A nanobody against a maize RNA polymerase subunit kinase

How does a nanobody cover a helical surface that mixes oily and aromatic side chains with acids and exposed loop backbone? Burying the nonpolar groups is favorable, but polar groups covered along with them need partners to replace the water they lose. Here that surface belongs to an RNA polymerase subunit kinase from Zea mays. All structures and binding effects are computed, not measured, and may be mistaken.

Target: MSSNLYLVFEYMEHDLAGLAATPGLKFSEPQVKCYMQQLLSGLDHCHNRGVLHRDIKGANLLLDNNGILKIADFGLATFFNPKQKQHLTSRVVTLWYRPPELLLGATNYGAAVDLWSVDCILAELLSGKPIMPGRTEVEQLHKFFKLCSSPSEEF

Starting nanobody: QVQLVESGGGLVQAGGSLRLSCAASGATSLLNAMTWFRQAPGKEREFVAAVNLENGKLTYLPSVKGRFTISRDNAKNTVYLQMSSLKPEDTAVYYCGGLVYGVSRSRLFFLYWGQGTQVTVSS

Here is the predicted structure of the unmutated complex.
């Protein structure tokens, strides 16, 4: 018997960040809605099983040619229990998609951290550019607070 | 509701020091962080410093790091901003802020503001 080992990798044609950056490509409103519904459904599945992803961004959202979206890269994922005080690291989530509680060093957090990243992705898909492209944690906080100084409905 | 009242502003010479206070009242147990902002004439409001009320982590604007120190007194629900080595460019109205966020699936953030206290640094 051969001792050779071959690894078979699942291939997804695209990721959402790469596809969104394609010159001339624009997502229709129905496409954006479809992608967001799949993303939220996948996250709901994770969160109901006590799993936080903690790195939701376009590069970790894989798409096939049939419009099926899958969440990838669970390397920062962790378990959480929303009914108990947690002691989790705040140094997670890619900066542009990181919620203010993590920027301020929270160690007791939950599913809202993934949902914040989803909101950032939705805004990015609709506008064509990142909503808060900070270069440092303090700059990211500044961009968040600048957004909050708009009319109260935008909170 | 949370109410925030700043005090301690005034006129000071360059190189001098000043301590600002922010007293929080009302539903203060909801607060997750307290912050300082400033707004110079004709400029947008700028983040200065924050303290995480859960674990005491401090965050500073780079241009004030080493000169300003944020601290708190939990017994009085009060946060301080000790300012030293003041420069004319530190002249602004300084605002205290209070941030509320939860561990639930809610994505609601509430930012409460004080009325501000004037700091003027003369050359």
């Amino acid at each position: 018997m051969s001792s050779n080992l071959y690894l078979v990798f699942e291939y997804m044609e695209h990721d959402l960040a790469g596809l969104a950056a394609t010159p001339g490509l624009k997502f229709s409103e129905p496409q954006v809605k479809c992608y967001m519904q799949q993303l939220l459904s996948g996250l709901d599945h994770c969160h109901n099983r006590g799993v936080l992803h903690r790195d939701i961004k376009g590069a970790n959202l894989l798409l096939d040619n049939n419009g099926i979206l899958k969440i990838a890269d669970f390397g920062l994922a962790t378990f959480f229990n929303p009914k108990q005080k947690q002691h989790l690291t705040s140094r997670v989530v890619t900066l542009w998609y990181r919620p203010p509680e993590l920027l301020l060093g929270a160690t007791n957090y939950g599913a809202a951290v993934d949902l914040w990243s989803v909101d950032c992705i939705l805004a990015e898909l609709l506008s064509g550019k990142p909503i808060m492209p900070g270069r440092t944690e303090v700059e990211q906080l500044h961009k968040f607070f600048k957004l909050c100084s708009s009319p109260s409905e935008e909170f | 509701q949370v109410q925030l009242v700043e005090s301690g502003g005034g006129l000071v010479q360059a190189g001098g020091s000043l301590r600002l206070s922010c007293a929080a009242s009302g539903a203060t147990s909801l607060l997750n962080a307290m912050t300082w902002f400033r707004q110079a004439p004709g400029k947008e409001r700028e983040f200065v410093a924050a303290v995480n009320l859960e674990n005491g982590k401090l965050t500073y604007l780079p241009s004030v790091k080493g000169r300003f120190t944020i601290s708190r007194d939990n017994a009085k629900n009060t946060v301080y901003l000790q300012m030293s080595s003041l420069k004319p460019e530190d002249t602004a109205v300084y605002y205290c802020g209070g941030l509320v966020y939860g561990v639930s699936r809610s994505r609601l953030f509430f930012l409460y503001w004080g009325q501000g206290t004037q700091v003027t640094v003369s050359s």

Numbering runs sequentially along each chain, without an antibody scheme. Replacements are always in the binder, and the parent is the best design so far. Initially, the binder's framework rests on target V138, L141, F145 and K146, CDR2 hydrogen-bonds to the backbone of target L104 and G105, and CDR3 stretches from target F145 past W116 to D119.

Trial 1 is L111I, at a CDR3 leucine that lies against target F145. Predicted affinity is about the same, and the parent stays. Isoleucine adds target C148, but the pose shifts and binder R107 loses its salt bridge to target D119, so gains and losses may cancel.

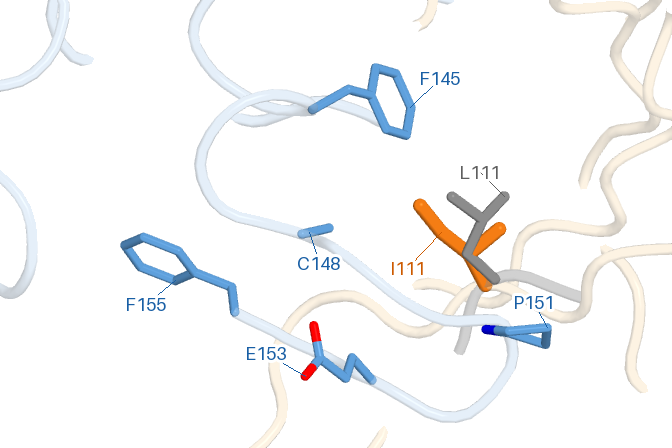
L111I near target F145, C148 and P151, with the old side chain gray, the new one orange and target residues blue. The close-ups each come from a single predicted structure, whose polar contacts are dashed; the discussion ignores those that don't recur across predictions.

Trial 2, L111F, puts a ring in place of the same leucine on target F145. The design ranks higher and becomes the parent. Phenylalanine touches target F145 and C148, plausibly covering more of this nonpolar patch. Elsewhere, binder L108 settles on target L115 and W116, and binder R105 pairs with target D44.

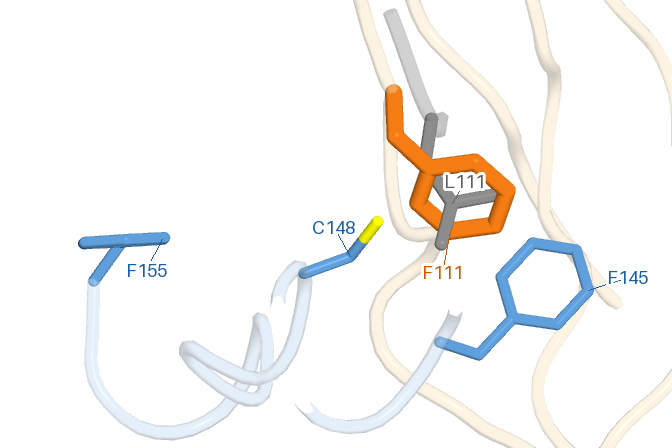
L111F with target F145, C148 and F155.

Trial 3, G102H, replaces a CDR3 glycine that grazes target E101 and A112. The calculation disfavors it. Histidine finds no lasting partner, and binder L108 leaves target L115 and W116. A bulky polar ring may fit this part of the loop poorly.

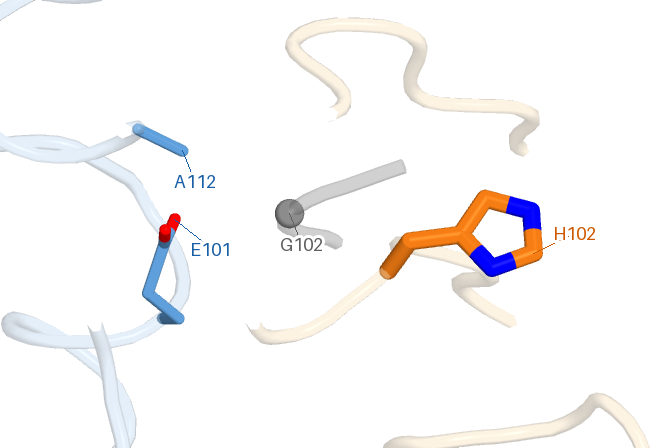
G102H with target E101 and A112.

Trial 4 is R105D. This CDR3 arginine forms a salt bridge with target D44, hydrogen-bonds to H47 and lies on L115. The modelled interaction gets weaker. Aspartate keeps none of these contacts, and its negative charge is probably unwelcome near the target's acid.

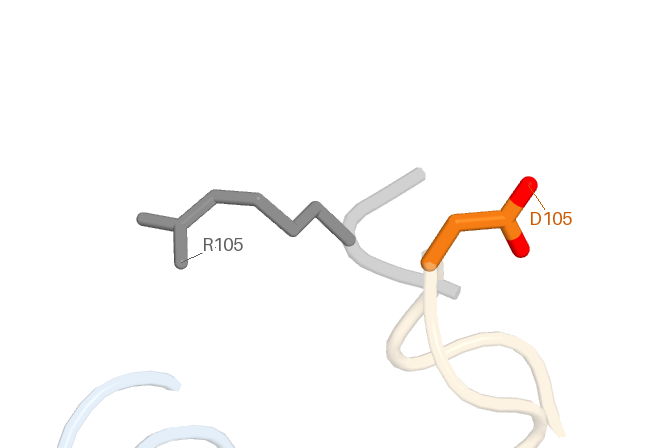
R105D, with the old binder laid onto the new pose and no target residue close enough to draw.

Trial 5, L108F, enlarges the CDR3 leucine resting on target A112, L115 and W116. Predicted affinity is lower. The ring makes no steady contact, the pose shifts, and binder L99 comes off target F144. Phenylalanine is apparently too large for the spot that leucine occupied.

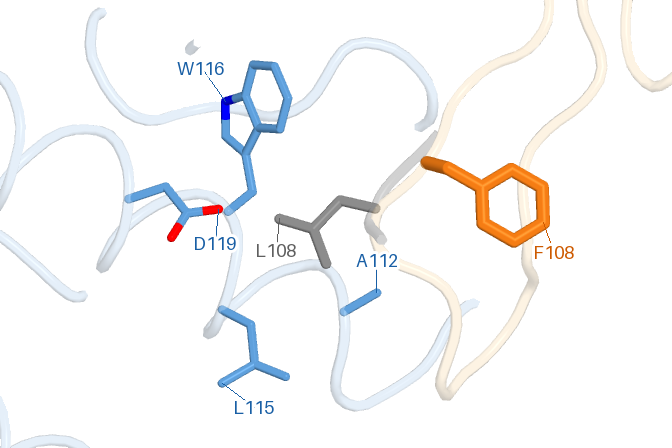
L108F with target A112, L115, W116 and D119.

Trial 6 combines T59G + Y101I + L108V + F111Y. In CDR2, T59 skims target L103 and L141. In CDR3, Y101 touches target E101 and A106, L108 touches A112, L115 and W116, and F111 touches F145 and C148. The variant ranks far lower. Its placement is too uncertain to read contacts from. Shrinking several side chains may cost packing, but no single replacement can be blamed.

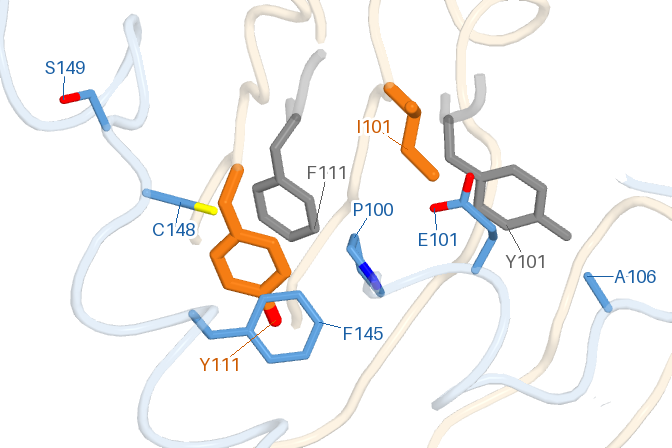
F111Y and Y101I with target E101, A106, F145 and C148.

Trial 7 is N55I + L99F + L108Y + F111Y. Binder N55 hydrogen-bonds to the backbone of target G105, L99 lies on target F144, and L108 and F111 hold the patches just described. By the model, binding is much less likely. In a shifted pose, binder I55 touches target G105 and T107 but cannot make the side-chain hydrogen bond. Binder F99 adds target P100 and L104, Y108 has no steady partner, and Y111 keeps target F145 without C148. The added packing seems not to offset the losses.

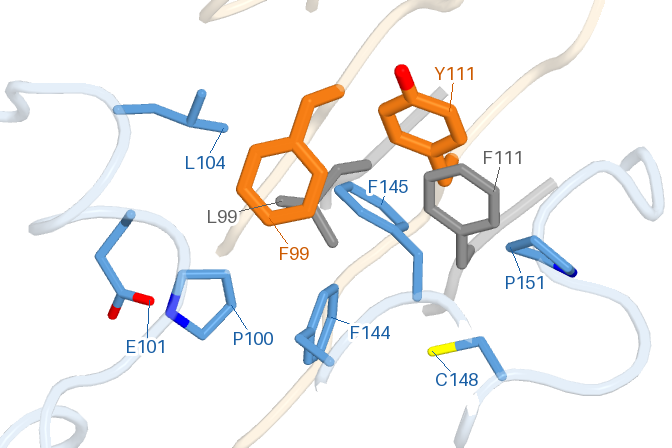
L99F and F111Y with target P100, L104, F144 and F145.

Trial 8 makes A50M + L99G + F109V + F111Y. Binder A50 brushes target L104, while L99, F109 and F111 together cover target W116, F144, F145 and C148. The calculation strongly disfavors the set and gives no reliable pose. Glycine and valine would leave much of the aromatic patch uncovered, one possible cause among several.

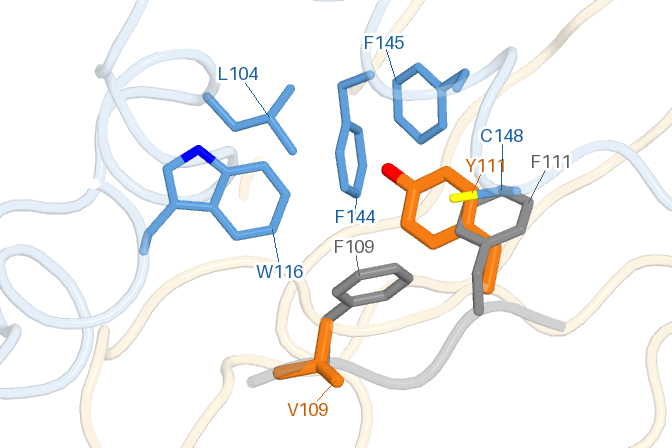
F109V and F111Y, laid onto the earlier design's pose, with target W116, F144, F145 and C148.

Trial 9, N52K, replaces the CDR2 asparagine that hydrogen-bonds to the backbone of target L104. Predicted affinity is far lower, and the binder cannot be placed with confidence. A short neutral amide probably suits this backbone contact in a way that a long, charged lysine cannot.

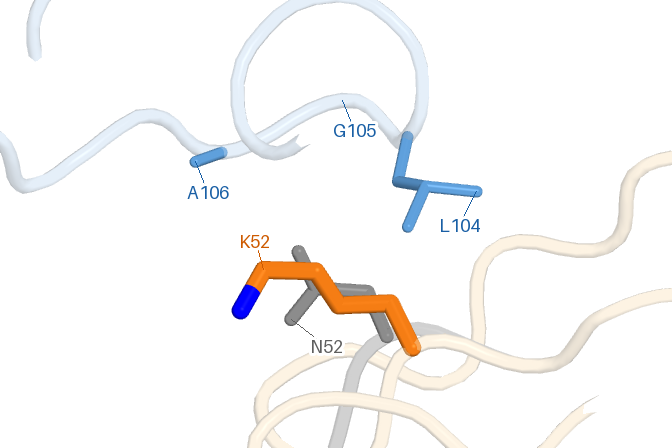
N52K with target L104, G105 and A106.

Trial 10 is A50S + L99F + F111N, at residues that respectively graze target L104, lie on F144, and cover F145 and C148. The modelled interaction gets much weaker, and the pose moves. Binder S50 still grazes target L104, F99 trades target F144 for L104 and F145, and N111 only skims target E154. Putting a polar amide at a nonpolar patch likely contributes.

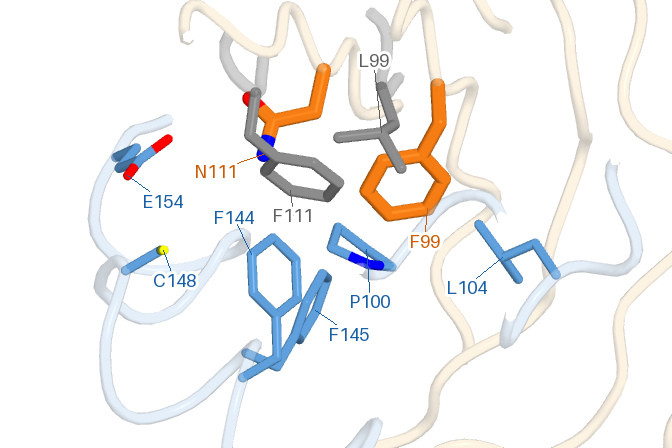
L99F and F111N with target L104, F144, F145 and E154.

Trial 11 brings Y101W + G102P + R105G + F109Y, all in CDR3. Y101 touches target E101 and A106, G102 grazes E101 and A112, R105 engages D44, H47 and L115, and F109 covers W116, F144 and C148. The calculation favors this design, making it the parent. Binder W101 adds target L104, P102 rests on target A112, and binder Y109 packs against target P100, E101 and W116 while hydrogen-bonding to E101. Binder G105 has no steady contact and L108 loses its own, but R107 engages target L115 and D119. Broader packing and a stiffer loop may help, though the credit is shared. The arginine at 105 is dispensable in this setting.

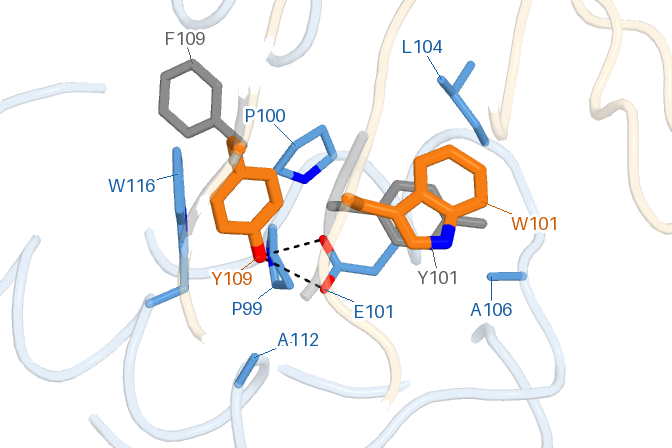
F109Y and Y101W with target P100, E101, L104, A106 and W116.

Trial 12, V103T, adds a hydroxyl where a CDR3 valine touches target N108. The rank hardly moves, and the parent is kept. That contact disappears, along with the hydrogen bond from binder S104 to the backbone of target P82, suggesting that neither carries much weight.

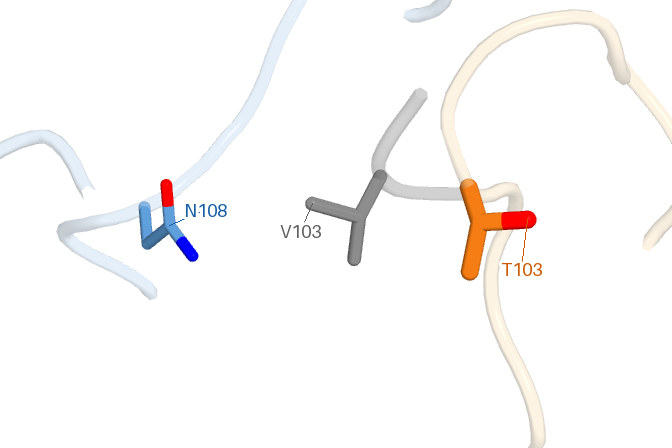
V103T with target N108.

Trial 13 is K57R, at a CDR2 lysine lying against target G105. Predicted affinity is essentially unchanged, so it is not adopted. Arginine preserves the charge and only skims target S90, L104 and G105, as might be expected at the interface's edge.

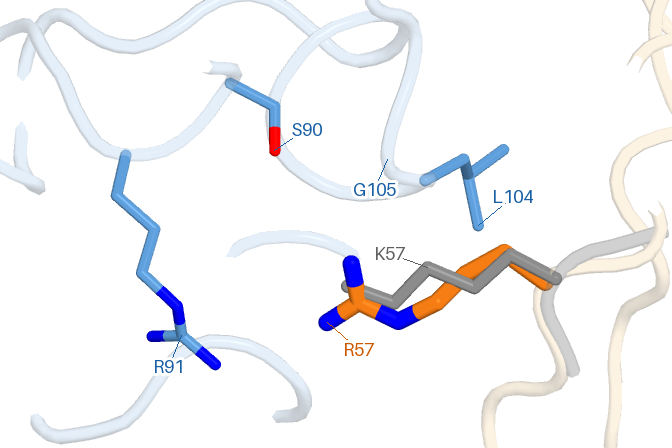
K57R with target S90, R91, L104 and G105.

Trial 14 combines W101F + P102G + F110Y. Binder W101 covers target E101, L104 and A106, P102 sits on target A112, and F110 has no steady partner. The variant ranks lower. The smaller ring loses target A106, glycine merely grazes target E101 and A112, and Y110 gains nothing. This is consistent with tryptophan and proline helping, without separating them.

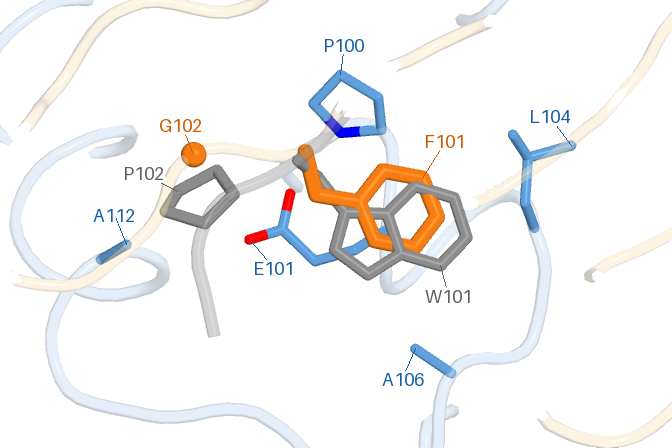
W101F and P102G with target E101, L104, A106 and A112.

Trial 15 is T59G + L99N + S104D + Y109I. Binder T59 skims target L104 and L141, L99 lies on target F144, S104 bonds to the backbone of target P82, and Y109 engages target P100, E101 and W116. The model finds binding far less likely and offers no dependable pose. Losing both the nonpolar leucine and the tyrosine's ring and hydroxyl could explain this.

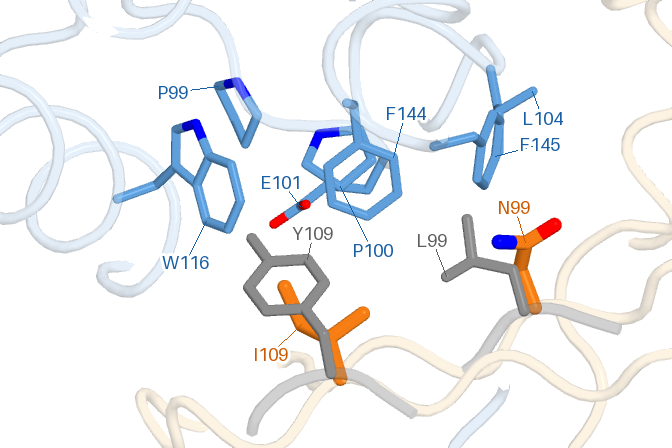
Y109I and L99N with target P100, E101, W116 and F144.

Trial 16 makes L30T + S104E + F111I. L30, in CDR1, has no steady contact, S104 bonds to target P82, and F111 covers target F145 and C148. The modelled interaction gets stronger, and this becomes the parent. Binder T30 stays free and E104 packs against target P82. Binder I111 spans target F144, F145 and C148, while binder L99, Y109 and W113 gain target P100, F144 and F145, respectively. The nonpolar core seems to close more snugly. Isoleucine was neutral in trial 1, so any benefit from it probably depends on the surrounding changes.

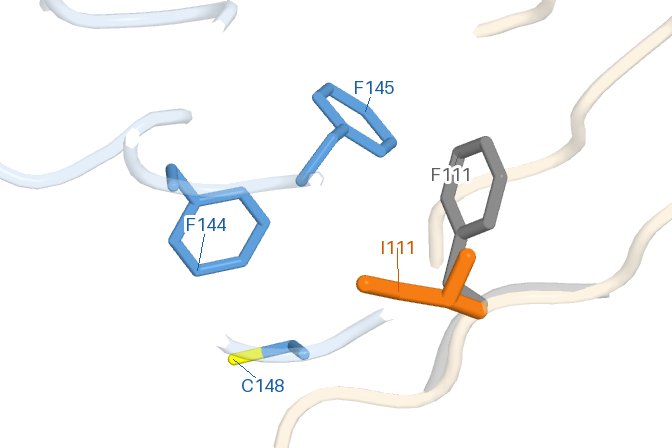
F111I with target F144, F145 and C148.

Trial 17 is N55L + L108A + Y109E + Y112R. Binder N55 bonds to the backbone of target G105, Y109 engages target P100, E101, W116 and F144, and L108 and Y112 lack steady partners. The design ranks far lower. Binder L55 touches target T107 without a hydrogen bond, A108 grazes target P100 and E101, and E109 loses the tyrosine's contacts, perhaps repelled by target E101. A new salt bridge from binder R112 to target E153 does not compensate.

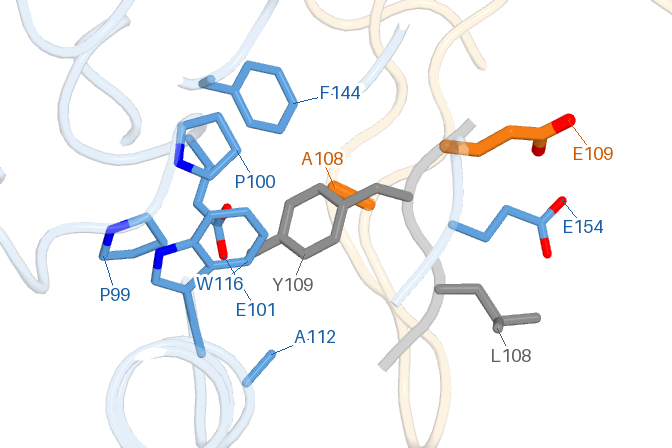
Y109E and L108A with target P100, E101, W116 and F144.

Trial 18 combines T59V + E104W + L108R + I111L. Binder T59 skims target L103, L104, V138 and L141, E104 touches target P82, L108 is free, and I111 spans target F144, F145 and C148. Predicted affinity is lower, and the parent stands. Binder V59 changes little, W104 adds target F80 and A111, and R108 pairs with target E154. However, binder L111 loses target F144 and L99 loses target P100, so looser central packing may outweigh the peripheral gains.

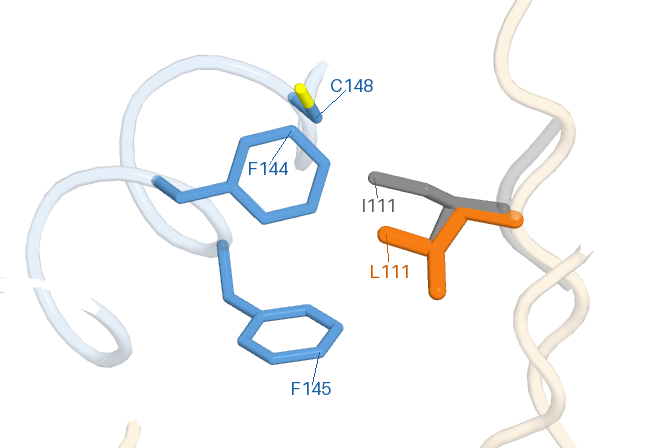
I111L with target F144, F145 and C148.

The best design comes from trial 16 and carries L30T + Y101W + G102P + S104E + R105G + F109Y + L111I. It ranks far above the start, with a confidently predicted interface.

Final nanobody: QVQLVESGGGLVQAGGSLRLSCAASGATSTLNAMTWFRQAPGKEREFVAAVNLENGKLTYLPSVKGRFTISRDNAKNTVYLQMSSLKPEDTAVYYCGGLVWPVEGSRLYFIYWGQGTQVTVSS

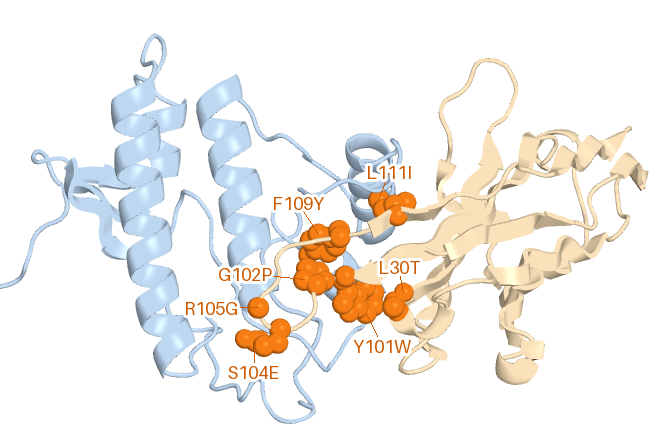
The whole final complex, with the target pale blue, the binder pale orange and side chains that differ from the start as orange spheres.

The predictions favor close nonpolar cover of target F144, F145 and C148, supplied by binder L99 and I111 with framework F37 and W113. Around target P100, E101, L104 and W116, they favor broad aromatics: tryptophan at binder position 101 and, at 109, a tyrosine that also hydrogen-bonds to the acid. Compact proline suits binder position 102, against target A112. Asparagines at binder positions 52 and 55 satisfy the target's loop backbone, and binder R107 and E44 pair with target D119 and K146. Binder positions 57 and 103 tolerate the conservative replacements tried.

The calculation disfavors lysine at binder position 52, histidine at 102, aspartate at 105 and phenylalanine at 108. Designs that shrink 99 or 109, give up the asparagine at 55, or put a polar group at 111 also rank much lower, though those replacements appear only in combinations. Extra salt bridges at the rim do not rescue designs that lose the central packing.